Reshaping a minibinder against a YbaB/EbfC family protein

The target is a YbaB/EbfC DNA-binding family protein from Actinoplanes: MRENVTKLPRIRVDDVVAALGPDLRPGADQVGVDDAGLVRVRVTAGGGVSAVEIAGRFAGVDALAAAILGAYRQALLKRMAARLVGGAGPDPAPPRDDAPGLTDERWLDWVRDALDRADRQLTAMGRARPAAEEITGPDRFVRVRVAGGVVTDVFIDAPRAAERSPDAVAADARSALDQAAHT

The starting binder has 72 residues: SAEEMLRILLFLMDNMDDGEDPTLPYMIKETIEELKEEMSEEEILEEFGGGLSPRNYEIFKRVIEIVFEESQ

The two are predicted to dock like this:
């Protein structure tokens, strides 16, 4: 019997703010950074992508693509967290208290519907799988795969990227990600 | 890390009143896919599920099931 003493405590709002940074303001752009700190992606409050910056060297295009995706996902995470904090205005949200019945039921129904749809697709034999869409940046350096309204992958064309500056690749990634966000 | 990311994502799921954004459940699923390389289905549920509301525990359990079924 070792469950309650050895489990990590519940995360509080203050812990999320500390982990994600001090500038979680609703309506503001959010900047995500990859694990190495070399790629930055800026996401607007509306969900579009306004900037991609590549400030370092990478072992190859696969590492760079993963870093872009990671930075983008961190920016989306910050955007979601900012919306949560924004319910409290300029002050941090108070610690969460129990009011689960009202909001939990709507959220649970939405998640249940999304998961049920995915489940039916996984179990259907002979039906077409949900197609992933690819969005290619205007300069054809970067491709972005979108499934179910979510960016799932970033790909970089190694031959084309090898002949261009990182800034050119970053601009193409920004455009592809922004186009994905507006579909 | 994937463990830290999952704890943040589950916190957001437990506290958000935004049922229209598919990004959160997708990110939880992706993070569990990373963790499954190091943890079993039961280990993930035990390590991360203990602080969730009963409803969110069932959602989390369902997402874990989907991830582990897809790898079969």

The site is mostly helical, with nonpolar patches bordered by charges. The binder's first helix lies against target I11, V16, L77 and L84. Its second helix meets target R73, M80, W110 and the strand residues V150 and T152, while its fourth runs along target V111, L115 and D119. Every structure and binding outcome here is computed, with no measurement behind it.

Each variant is built on the best design so far, called the reference, and compared with it. Swaps always name binder residues.

The P25N variant will presumably bind more strongly than the starting design, going by the prediction. In the binder's second helix, P25 rests against target W110, whereas asparagine hydrogen bonds to target Q121. The backbone of binder P22 also gains a bond to Q121, and binder E20 and Y26 pick up polar contacts with target R117 and R73. These links may explain the gain, as may removing a proline from a helix. P25N enters the reference.

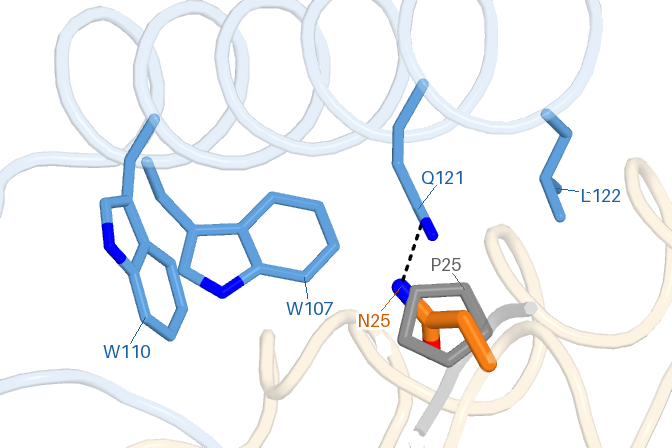
P25N beside target W107, W110, Q121 and L122, with the old side chain gray, the new one orange and target residues blue. Here and below, any dashes link polar atoms that lie close in one sampled model; the text follows the consensus of the predictions, so the two can differ.

There is reason to expect that D17R makes binding neither stronger nor weaker. Binder D17 sits in a loop without a lasting target partner, and the longer arginine reaches target P90. That touch between two loops apparently adds little, and the reference stays.

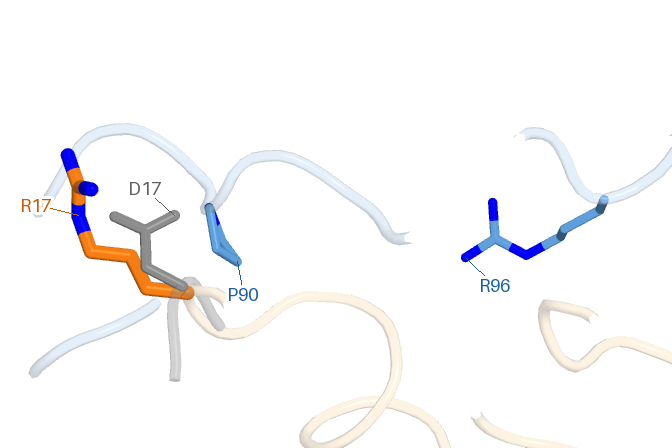
D17R near target P90 and R96.

The variant combining E4F, D17R and D21L should, by prediction, bind far more tightly than the reference. In the binder's first helix, E4 only grazes target A19, while phenylalanine settles against it, a sensible match for a small nonpolar residue. Binder R17 skims the target loop from G89 to D91, and position 21 in the second helix trades a faint contact with target M80 for one with Q121. The backbone of binder D18 gains a hydrogen bond to target D91, though binder E20 loses its salt bridge to target R117. Replacing two acids with nonpolar side chains may help, but this variant cannot assign credit. All three swaps carry forward.

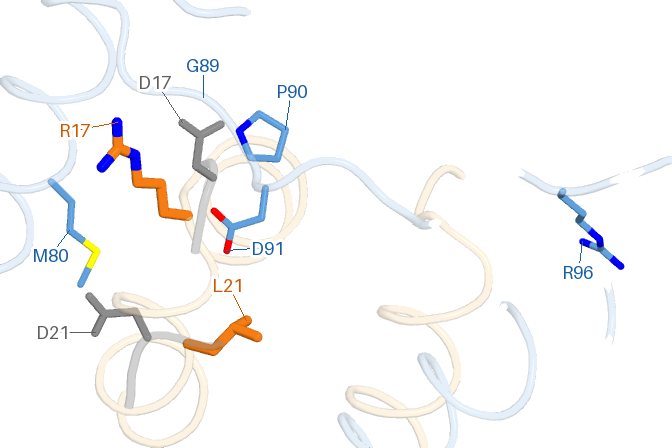
D17R and D21L with target M80, G89, P90, D91 and R96.

Once R17D is made, the predicted interaction is about as strong as in the reference. The restored aspartate forms a salt bridge with target R83, while binder D18 loses both its hydrogen bond to target D91 and its closeness to that like charge. Since undoing D17R costs little, the preceding gain probably comes from E4F, D21L or both. The reference keeps R17.

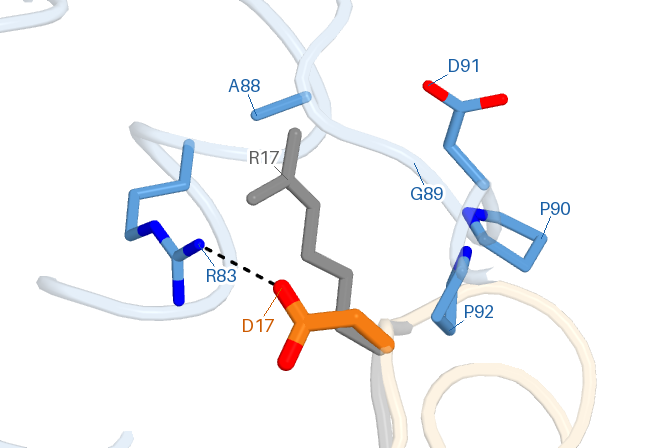
R17D with target R83 and the loop from A88 to P92.

In the I66R variant, the modelled binding is preserved. Binder I66, in the fourth helix, leans on target L122. Arginine keeps that contact and adds a salt bridge to target D119 and a hydrogen bond to T123, but binder I59 slips off target L115. Exposed polar pairs compete with water, which may be why they bring no net gain. The swap is not kept.

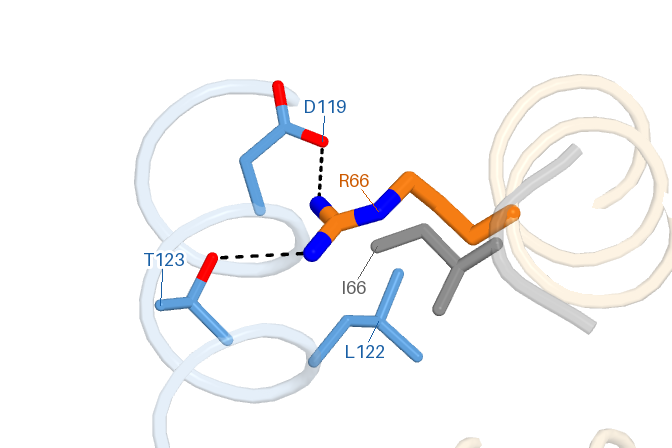
I66R with target D119, L122 and T123.

Looking at R17F, I66D and E70Y together, the predicted verdict is strongly unfavorable. In the reference, binder R17 brushes the target loop around P90, I66 touches target L122, and E70, in the fourth helix, hardly reaches target G126 and R127. The variant cannot be placed reliably, so its contacts are unknown. An acid facing leucine is one plausible problem, but any of the swaps could be responsible, and all are dropped.

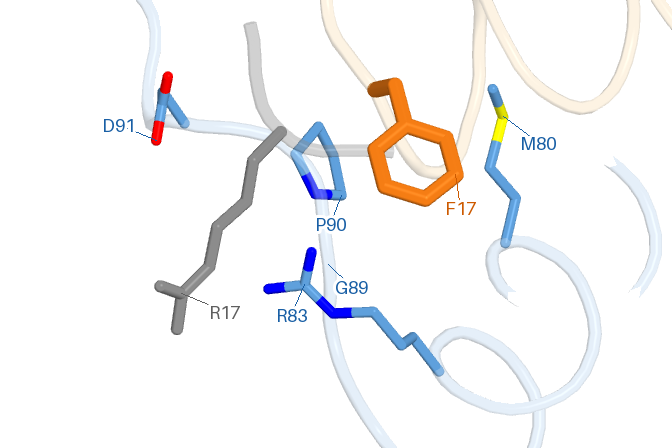
R17F, laid onto the earlier design's pose, near target M80, R83, P90 and D91.

The P22L variant will presumably show far weaker binding than the reference, according to the calculation. Binder P22, early in the second helix, hydrogen bonds through its backbone to target Q121. With leucine, no trustworthy bound arrangement emerges. Leucine has the same backbone carbonyl, so proline's compact shape or rigidity may be what matters. Proline stays.

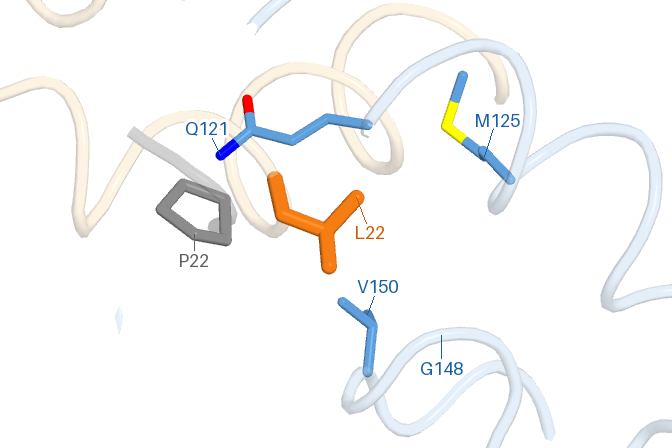
P22L with target Q121, M125, G148 and V150.

There is reason to expect that M16S makes binding stronger. Binder M16, in the loop after the first helix, presses against target M80 and L84, while serine only skirts M80, P90 and D91. Elsewhere, binder L12 now meets target M80, N25 meets target L122 and I59 meets target A114. Binder R55 moves away from the like charge of target R117, although binder M5 and E58 lose contacts. The smaller residue may let the helices seat better. M16S joins the reference.

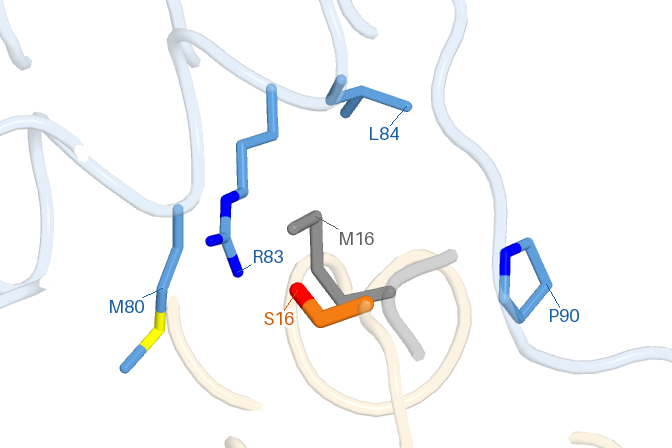
M16S with target M80, R83, L84 and P90.

The variant with F4Y, E20L and G51Y should bind far less tightly than the reference, as modelled. Binder Y4 keeps target A19 but gives up I11. In the second helix, binder E20 has salt bridges to target R79 and R83 and lies against M80, whereas leucine sits by R117 and A118. Binder Y51, in a loop, gains a hydrogen bond to the backbone of target L8 and contacts with P9 and R10. Losing the salt bridges is a plausible cost, though the swaps cannot be separated. None is kept.

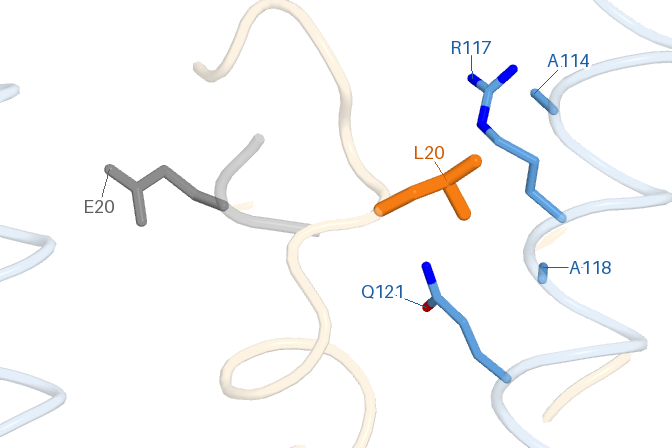
E20L, with the old binder laid onto the new pose, near target A114, R117, A118 and Q121.

Once E20D is made, predicted binding holds at the level of the reference. The shorter acid still touches target M80 and pairs with R83, but no longer bridges to R79. This suggests that one salt bridge can suffice here, perhaps helped by a new hydrogen bond from binder Y26 to the backbone of target T152. The reference retains E20.

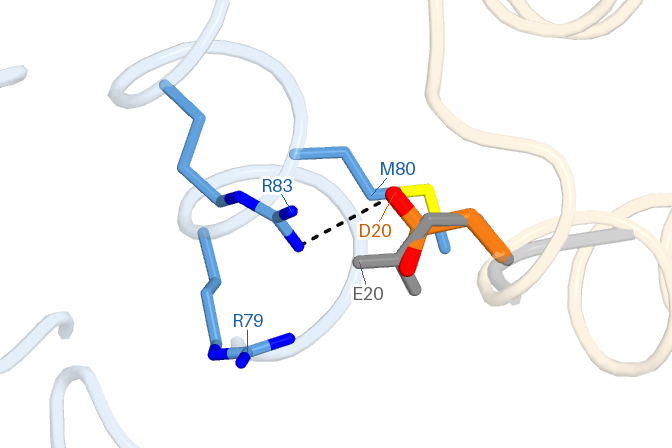
E20D with target R79, M80 and R83.

In the variant with F4M, N15L and T23G, the computed interaction is greatly weakened. Binder M4 loses target I11 and scarcely reaches A19. Binder L15, in the first helix, keeps target L84 and adds P92, while G23, in the second, gives up most of threonine's contact with target M80. The whole binder shifts, and its I8 and F11 leave target V16 and L84. Lost packing and a helix loosened by glycine could both contribute. The reference is unchanged.

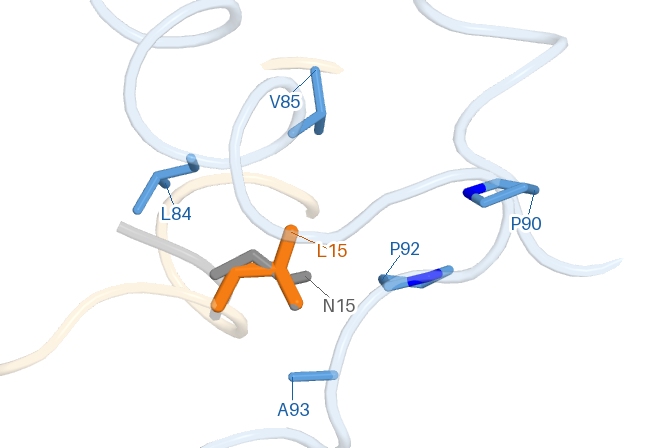
N15L with target L84, V85, P90, P92 and A93.

Looking at G51D, the predicted verdict is neutral. An acid in this binder loop might pair with target R10, but aspartate, like glycine, makes only glancing contact. Gains and losses elsewhere seem to balance, and glycine remains.

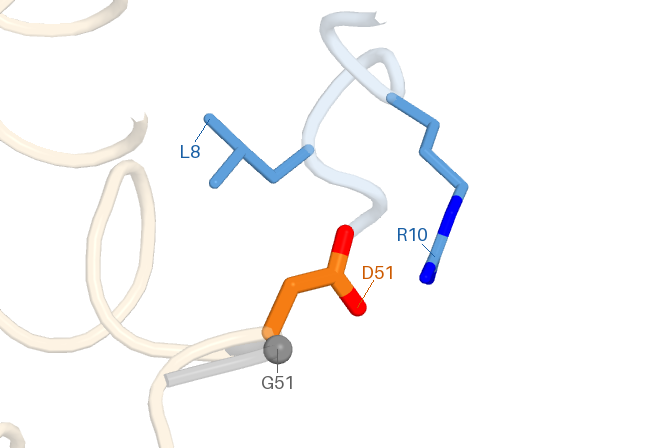
G51D near target L8 and R10.

The Y26D variant is predicted to show far weaker binding than the reference. Binder Y26, in the second helix, spreads across target R73, M125, V150 and T152. Aspartate forms a salt bridge with R73 and still touches M125 and V150, but loses T152. The charge pair probably cannot repay the loss of a broad ring and the cost of putting an acid against nonpolar groups. Tyrosine is retained.

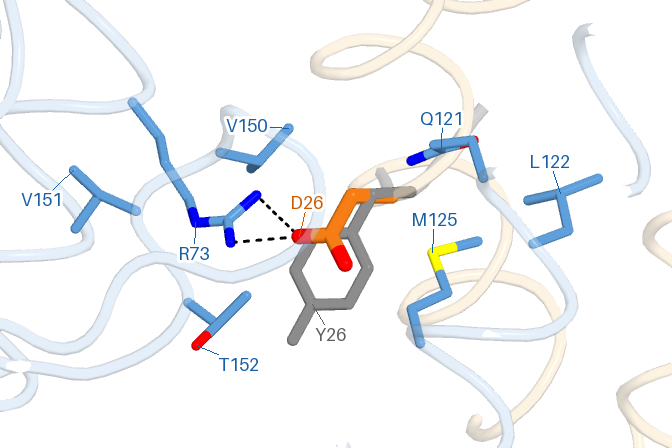
Y26D with target R73, M125, V150 and T152.

There is reason to expect that D14E makes binding weaker. Either acid, late in the binder's first helix, only brushes target P90, so the local contacts do not explain the result. Farther off, binder N25, I59 and R62 lose their packing against target L122, A114 and L115, which may reflect a change in seating. The swap is set aside.

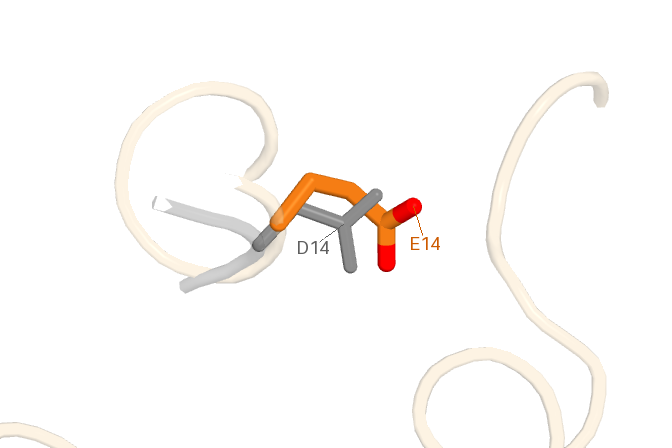
D14E, with no target residue close enough to be drawn.

The Y26Q variant should, on the prediction, bind less tightly than the reference. Glutamine keeps target V150 and T152 but loses R73 and M125. The setback is smaller than with aspartate, consistent with a neutral side chain suiting this patch better than an acid, and the aromatic ring suiting it better than either. The reference stands.

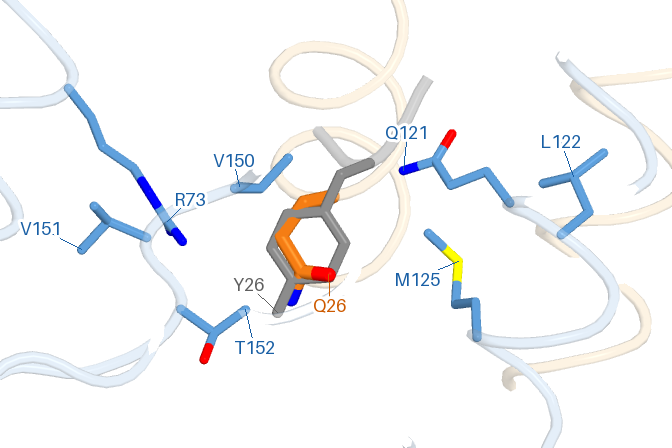
Y26Q with target R73, M125, V150 and T152.

The best design overall carries E4F, M16S, D17R, D21L and P25N. It has a confidently modelled interface and is predicted to bind far better than the start.

Its sequence is: SAEFMLRILLFLMDNSRDGELPTLNYMIKETIEELKEEMSEEEILEEFGGGLSPRNYEIFKRVIEIVFEESQ

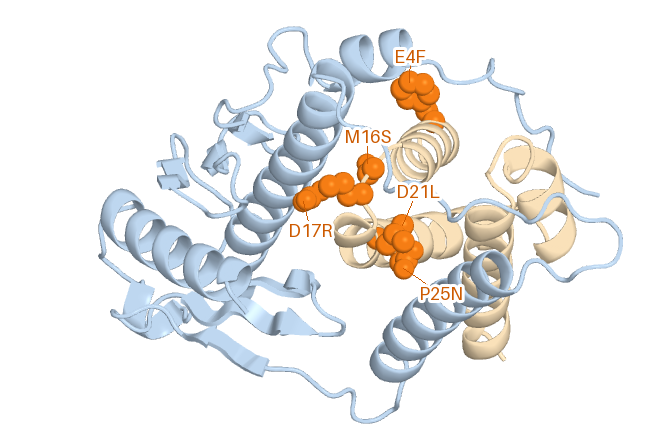
The final complex, with the target pale blue, the binder pale orange and side chains that differ from the start as orange spheres.

The predictions favor a binder that covers this target's nonpolar patches with three helices. In the first, binder F4, I8, F11 and L12 cover target I11, V16, A19, M80 and L84. Phenylalanine at 4 and leucine at 21 are favored as a pair over the original acids. In the fourth helix, binder I59, V63 and I66 line target L115 and L122, with arginine tolerated at 66. The clearest preferences lie in the binder's second helix: proline at 22 and asparagine at 25 for target Q121, and tyrosine at 26 for the patch around target M125 and V150. Either acid serves at binder position 20, facing target R83.

In and beside the binder's first loop, the predictions prefer small serine to methionine at 16 and aspartate to glutamate at 14, while 17 accepts either charge. They argue against leucine at 22, against trading the ring at 26 for a smaller polar group, and against relying on an added salt bridge alone to improve binding.